# Side-chain swaps in a nanobody against a ricin B lectin domain

The surface this nanobody covers combines strands and loops of a ricin B lectin domain-containing protein from Dactylosporangium. Two arginines supply positive charge, a tyrosine and a proline offer nonpolar faces, and a stretch of glycine and alanine leaves the backbone within reach. A glutamate and an aspartate add negative charge.

Target sequence: MVNAQSGLTIAVAGGATGNGGLIVQTGGSGRAQQWRVEDVGAGCYQLANAHSGMAMDNPGGSTGNGTQMQQWSFAPGNINQTWCFYEAGGGLYSIRNRASGLLLAVRAGSSGEGDAVQQWAGDPAAPQPSQSWRLVPA

Starting nanobody: QVQLVESGGGLVQAGGSLRLSCAASGSSSRFLEEGWYRQAPGKQRELVAAIDYKGNIAYADSVKGRFTLSRDNAKNTVYLQMNSLKPEDTAVYYCNVFHLRSYWGQGTQVTVSS

Predicted starting complex, target first:
Amino acid sequence: MVNAQSGLTIAVAGGATGNGGLIVQTGGSGRAQQWRVEDVGAGCYQLANAHSGMAMDNPGGSTGNGTQMQQWSFAPGNINQTWCFYEAGGGLYSIRNRASGLLLAVRAGSSGEGDAVQQWAGDPAAPQPSQSWRLVPA
Amino acid sequence: QVQLVESGGGLVQAGGSLRLSCAASGSSSRFLEEGWYRQAPGKQRELVAAIDYKGNIAYADSVKGRFTLSRDNAKNTVYLQMNSLKPEDTAVYYCNVFHLRSYWGQGTQVTVSS
């Protein structure tokens, strides 16, 4: 997954392997920025980090804009760890957290290595560049 | 905005059936996702069944083969047919629709006695 604003991918900060490891954007390559996709139906998926085996998780099912995503022990069916993908045109997708209804995003203007990957309100059919992602095969 | 009217909950013996209904009003737009979720006391809300705008349906593993989600487009209503109910299905069931934001029903109690 590559952010349309920053051109960076999604990783667990510092290659952390424990609960609460923060999700950040990175320009590097490696297993900490590779995500296995588990289809849970209806266009939604759980995402497991290839390095840690942990899920991309919305902490506590937060409904707040700007909440940084974390990794957490994979729990099948957990809606905090469920991400729904919507086509936005031009090969881009918006990615919605099932618990909050908010889109996976970076902060507007963010392009820095290690900057937070968060959630923010948006239109899945017309996401801003900060909320738009290109899917890149592993 | 969107208003949701849930109905069909109640008390039923194990092995019985219930049919939940969720009628949406106040919106002319198609929803990107519609479905049912449930929450038992002290537990996190979990997906039961959802249908996306393409017609693909997802079910929780614990309800596959027993529950059926369907949609009546003319009435803008989704149904959850719950068969072979177990005490473990006891929870408050919430309807959810998503279009630009999530809308949640107030919840309907389903209680399955042994």

Numbering runs sequentially along each chain and follows no antibody scheme. Every structure and every effect on binding described here is predicted by computation, not measured.

In the starting design, binder E33 in the first binding loop, CDR1, forms salt bridges with target R96 and R98. Binder L32, Y53 in CDR2 and F98 in CDR3 together cover target Y86 and P124. The nanobody's framework also takes part, with its Y37 and L47 resting against target R98.

Each variant is made from the best design so far and compared with it. Swaps always refer to binder residues.

## E33L+Y53R

Leucine replaces the glutamate paired with target R96 and R98, and arginine replaces the tyrosine lying against target Y86. Computed binding goes down sharply. The nanobody has no reliable placement, so new contacts cannot be read. Removing a negative charge and adding a positive one probably suits this arginine-bearing surface poorly.

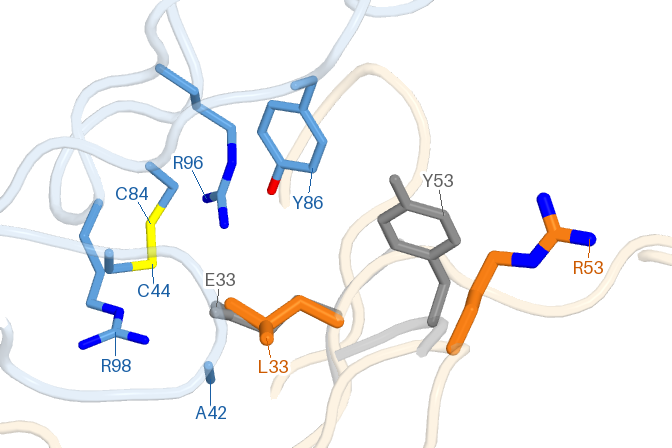
E33L+Y53R laid onto the earlier design's pose, with old side chains in gray, new ones in orange and target residues, including Y86, R96 and R98, in blue. Each close-up shows one of several predicted models, with close polar atoms joined by dashes; the text follows the consensus of the predictions, so the two can differ.

## D52I+A58W+F98S

In CDR2, D52 touches target A42 and A58 touches target G41, while F98 in CDR3 meets target R96, G101 and P124. With all three swapped, computed binding goes down a long way, and no dependable complex emerges. Tryptophan may crowd the target backbone, or serine may leave a hollow where the ring was.

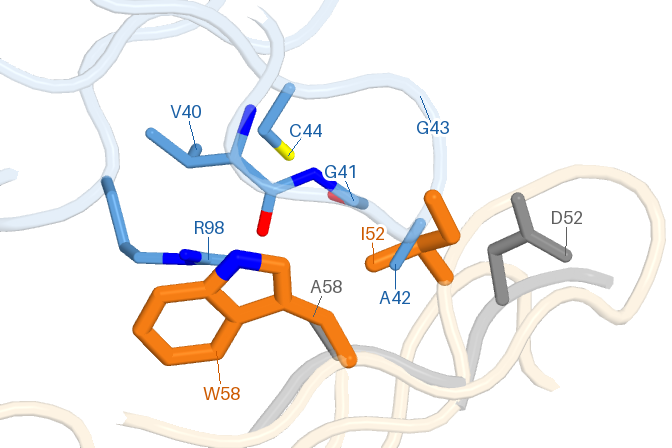
A58W and D52I laid onto the earlier design's pose, near target G41 and A42.

## L32V+F98E+S102Y

This variant shortens L32, which rests on target Y86 and P124, turns the F98 ring into an acid, and enlarges S102, which only grazes target G101. Computed binding goes down steeply. The geometry is uncertain, but glutamate seems a poor substitute for a broad nonpolar face, even with target R96 nearby.

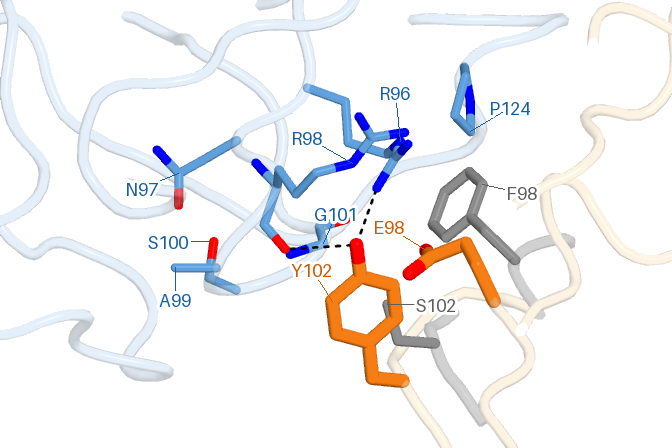
S102Y and F98E with target R96, S100, G101 and P124.

## L32Y+E33L+F98Y

Tyrosines replace L32 and F98, both neighbours of target P124, and leucine replaces the salt-bridging E33. Here computed binding goes down by a wide margin, with no trustworthy arrangement of the chains. Leucine cannot pair with the target arginines, a plausible cause, though the tyrosines' effects cannot be separated from it.

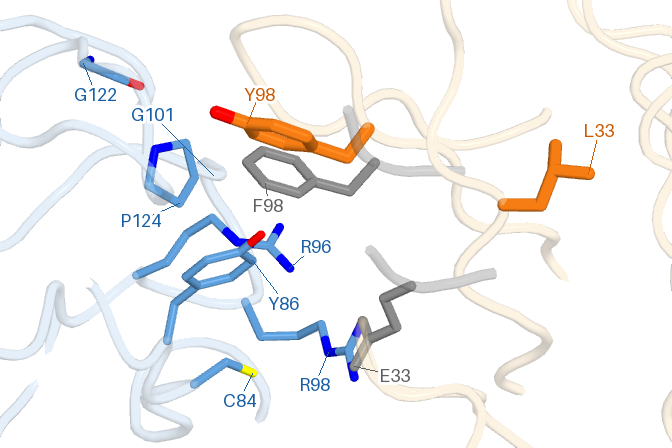
F98Y and E33L with target Y86, R96, R98 and P124.

## E33D

The acid that bridges target R96 and R98 keeps its charge but loses one methylene group. This swap alone makes computed binding go down sharply, and the nanobody no longer finds a clear position. Charge is apparently insufficient: the carboxylate probably needs glutamate's reach to engage both arginines.

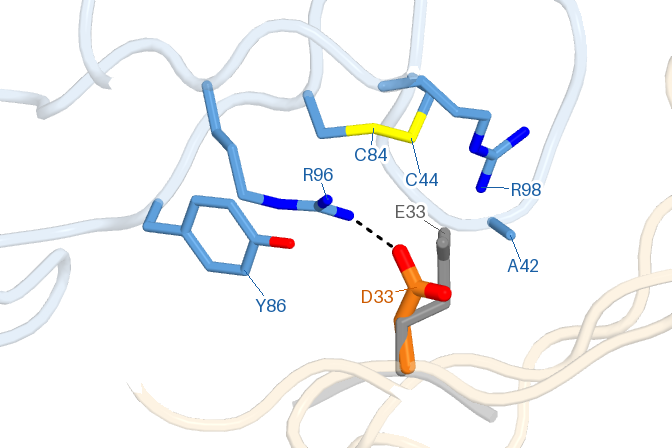
E33D with target Y86, R96 and R98.

## L32F+F98G+L100E

Binder L32, on target Y86 and P124, gains a ring, while F98, on target R96, G101 and P124, loses its side chain. L100, against target D123, becomes glutamate. Computed binding goes far down. Without a credible complex, the likely explanations are lost packing at position 98 and repulsion between the two acids.

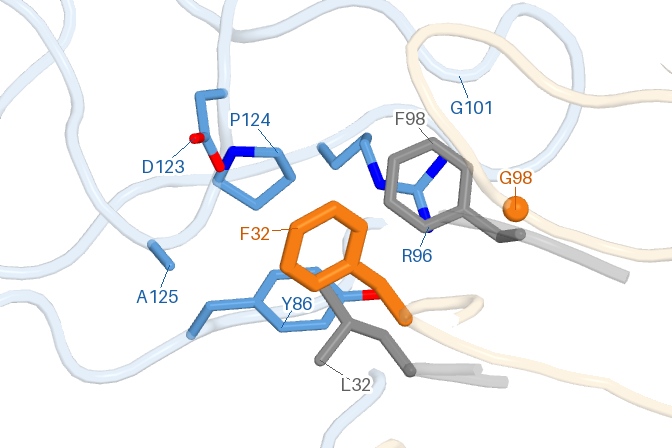
L32F and F98G with target Y86, R96 and P124.

## N56L

In CDR2, N56 just brushes target A42, and leucine replaces its amide with a hydrocarbon of similar size. Computed binding goes down, and the docking becomes uncertain. So faint a contact does not explain the result, though this position may prefer a polar side chain.

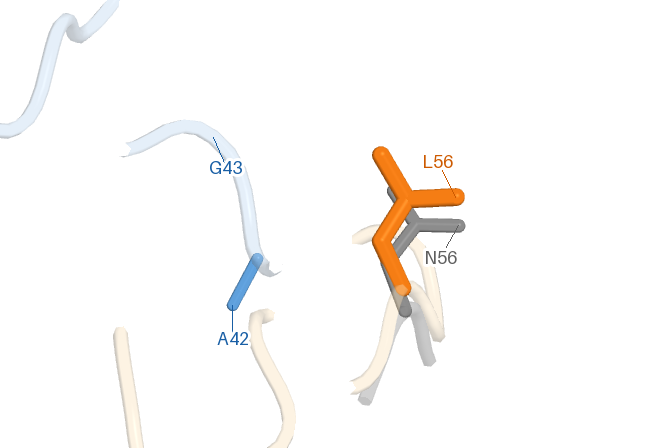
N56L beside target A42 and G43.

## L100T

The CDR3 leucine lying against target D123 becomes threonine, which is smaller and carries a hydroxyl. Computed binding goes up substantially, making this the best design so far, and L100T is carried forward.

T100 still touches target D123, while a hydrogen bond between framework Q44 and target N78 disappears. These contacts do not account for the gain. A small polar group may simply be a more comfortable neighbour for aspartate, whose charge favors contact with water.

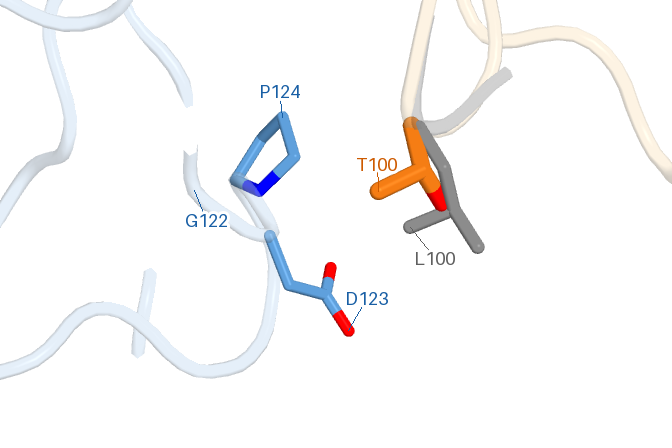
L100T with target G122, D123 and P124.

## D52N+F98Y

The aspartate against target A42 becomes a neutral amide, and the ring meeting target R96, G101 and P124 gains a hydroxyl. With this pair, computed binding goes up, and both swaps join the best design so far.

N52 stays against target A42 and now hydrogen-bonds to its backbone. Y98 keeps the old ring's partners and adds target Y86. Either may help, since each preserves the shape while adding an interaction. The result also suggests that F98Y was not the main problem in L32Y+E33L+F98Y.

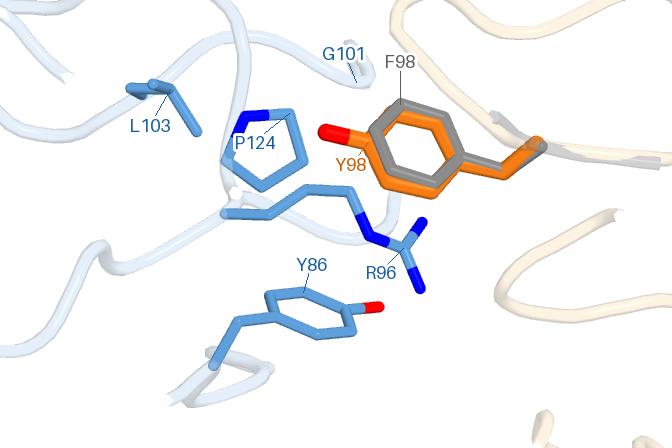
F98Y with target Y86, R96, G101 and P124.

## E33L+A58E

One glutamate leaves its place between target R96 and R98, and another replaces the alanine on target G41. Computed binding goes down heavily, leaving no convincing binding mode. An acid elsewhere apparently cannot stand in for the salt bridges, and it may itself fit badly.

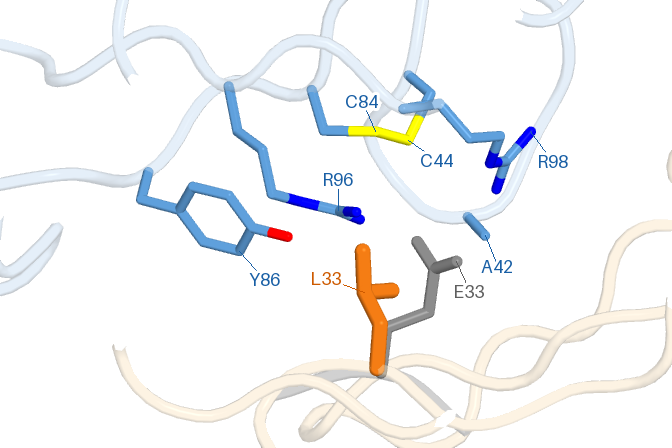
E33L laid onto the earlier design's pose, with target R96 and R98.

## Y53F+N56T+Y98E

Y53, on target Y86, loses its hydroxyl, and N56, at the fringe of target A42, becomes threonine. Glutamate replaces Y98, which spans target Y86, R96, G101 and P124. Computed binding goes down greatly, and the interface is unresolved. As with F98E, losing the ring is the likeliest cause, though it is not isolated.

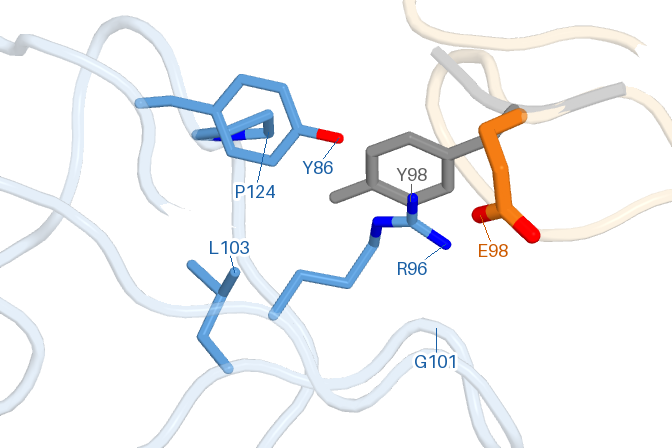
Y98E laid onto the earlier design's pose, with target Y86, R96 and P124.

## E34M+N56R+S102L

Binder E34 has no lasting contact with the target, N56 skims target A42, and S102 lightly meets target R96, S100 and G101. When they change together, computed binding goes up. All three swaps are kept in the best design so far.

R56 now rests on target A42, and L102 on target S100 and G101, while M34 still has no steady partner. The unchanged binder K54 gains a salt bridge to target E87. Longer side chains plausibly firm up loose contacts, but no single swap can take the credit.

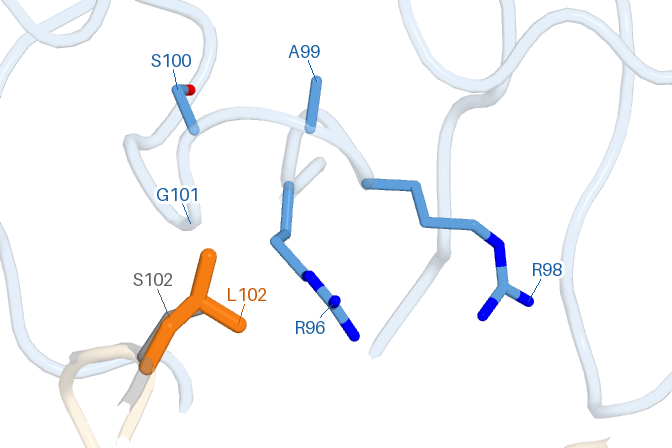
S102L with target R96, S100 and G101.

## A50Y

A small CDR2 alanine, scarcely reaching target A42 and R98, becomes tyrosine. Computed binding goes down markedly.

Y50 lies against target A42, C44 and R98 and hydrogen-bonds to target R98 and the G41 backbone. Binder Y98 gains a hydrogen bond to the target G101 backbone, but framework Y37 loses its packing against target R98. The new ring may disturb that arginine's existing fit, although the contacts alone do not explain so large a loss. Added contacts need not improve a design.

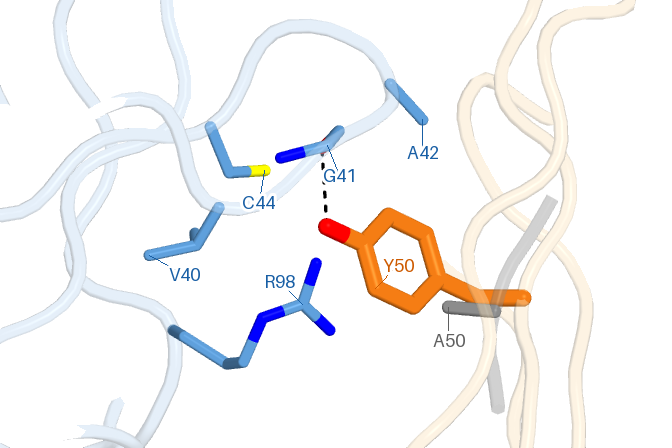
A50Y with target G41, A42, C44 and R98.

## A58S+Y98W

A58, on target G41, gains a hydroxyl, and Y98, against target Y86, R96, G101 and P124, becomes the larger tryptophan. Computed binding goes down strongly, with no well-defined complex. The space that takes a single ring may not accept a fused pair, though serine could also contribute.

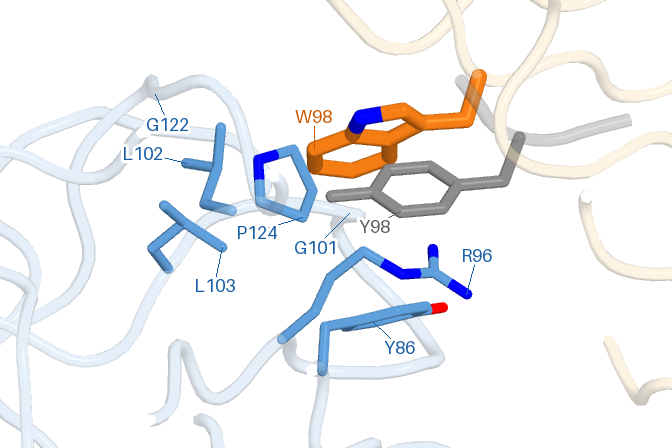
Y98W with target Y86, R96, G101 and P124.

## N52L+A58D+L102V

These swaps replace the amide bonded to the target A42 backbone, put an acid at the contact with target G41, and shorten the leucine on target S100 and G101. Together they make computed binding go far down. The placement is unreliable, but leucine's side chain cannot form that hydrogen bond, which may be part of the cost.

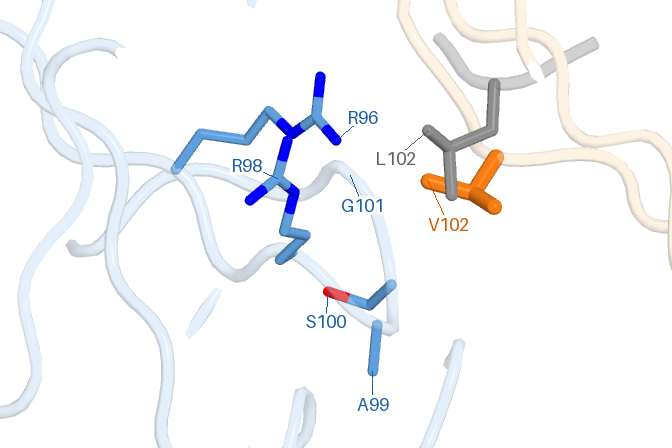
L102V with target R96, S100 and G101.

## L32W+A58P+T100S

L32, on target Y86 and P124, grows into tryptophan. A58, on target G41, becomes proline, and T100, on target D123, loses a methyl group. Computed binding goes down sharply, and the chains take no clear arrangement. Crowding by tryptophan and backbone distortion by proline are both reasonable suspects.

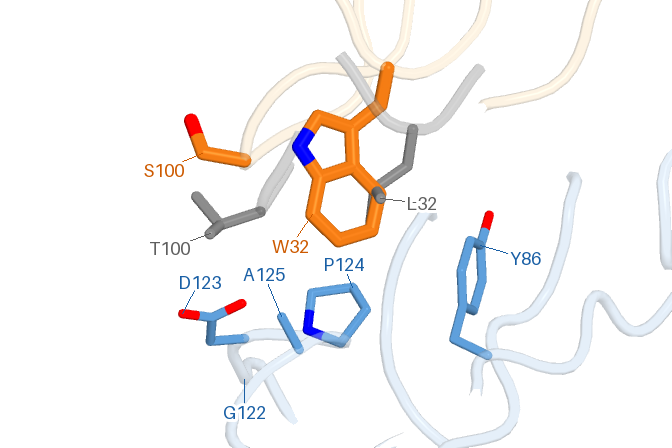
L32W and T100S with target Y86, D123 and P124.

## Y53V+Y98G

Both binder tyrosines that touch target Y86 are exchanged, one for valine and one for glycine. Computed binding goes down by a large amount. No contacts can be assigned with confidence, but removing two rings probably strips away much of the nonpolar packing.

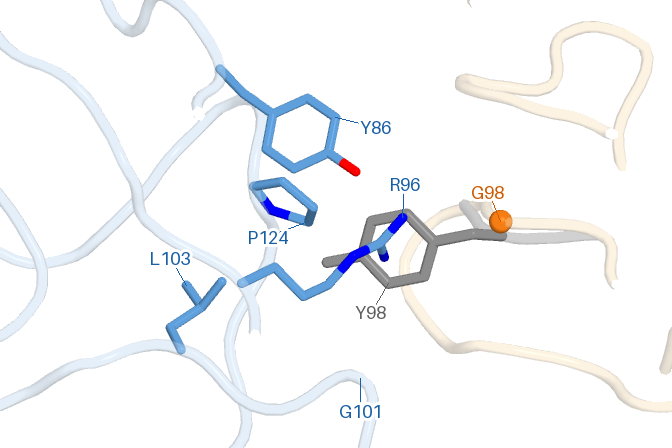
Y98G with target Y86, R96, G101 and P124.

## E33D+A58T+Y98M

The acid at target R96 and R98 is shortened, the alanine at target G41 becomes branched, and flexible methionine replaces the ring at target Y86 and P124. Computed binding goes down steeply, and the nanobody's position is unsettled. E33D was very costly alone and may suffice to explain this, so the other swaps are hard to judge.

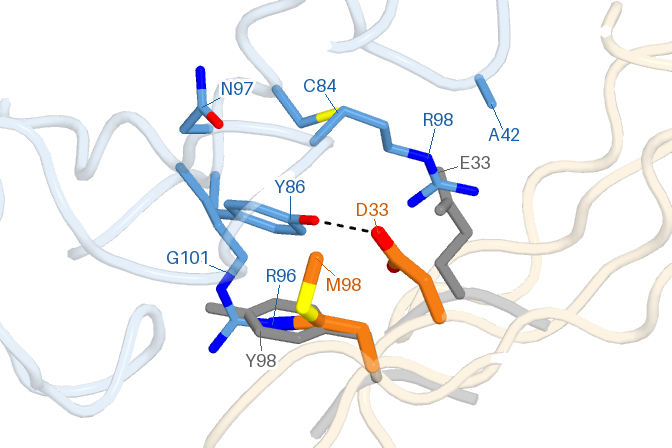
Y98M and E33D with target Y86, R96, R98 and G101.

## The final design: E34M+D52N+N56R+F98Y+L100T+S102L

The overall best design is the one completed by E34M+N56R+S102L. Relative to the start, its computed binding goes up greatly, and its interface is predicted with confidence.

Final sequence: QVQLVESGGGLVQAGGSLRLSCAASGSSSRFLEMGWYRQAPGKQRELVAAINYKGRIAYADSVKGRFTLSRDNAKNTVYLQMNSLKPEDTAVYYCNVYHTRLYWGQGTQVTVSS

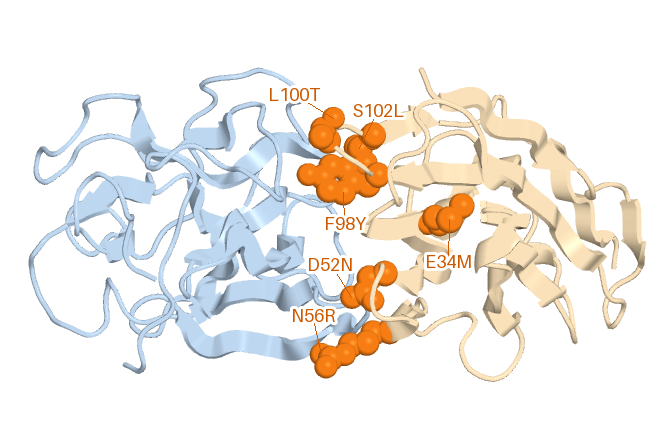
The whole final complex, with the target in pale blue, the binder in pale orange and the side chains that differ from the start as orange spheres.

## What this target wants from a binder

The predictions favor glutamate at binder position 33, paired with target R96 and R98, while framework Y37 and L47 flank the latter arginine. They also favor a single aromatic ring at binder position 98, tyrosine in the best design, which joins binder L32 and Y53 over target Y86 and P124. Beside target D123, threonine at binder position 100 gives the only predicted gain traced to one swap.

Around this core, the favored binder has N52 bonding to the target backbone, K54 pairing with target E87, and the longer R56 and L102 filling out loose contacts. Support for these, and for M34, comes only from combined swaps.

The predictions argue against shortening or neutralizing binder E33, placing leucine at 56, or putting a bulky ring at 50. Every variant that replaces A58, or puts anything but phenylalanine or tyrosine at 98, also fares much worse, although always alongside other swaps. Keeping that small alanine and that ring is the cautious choice.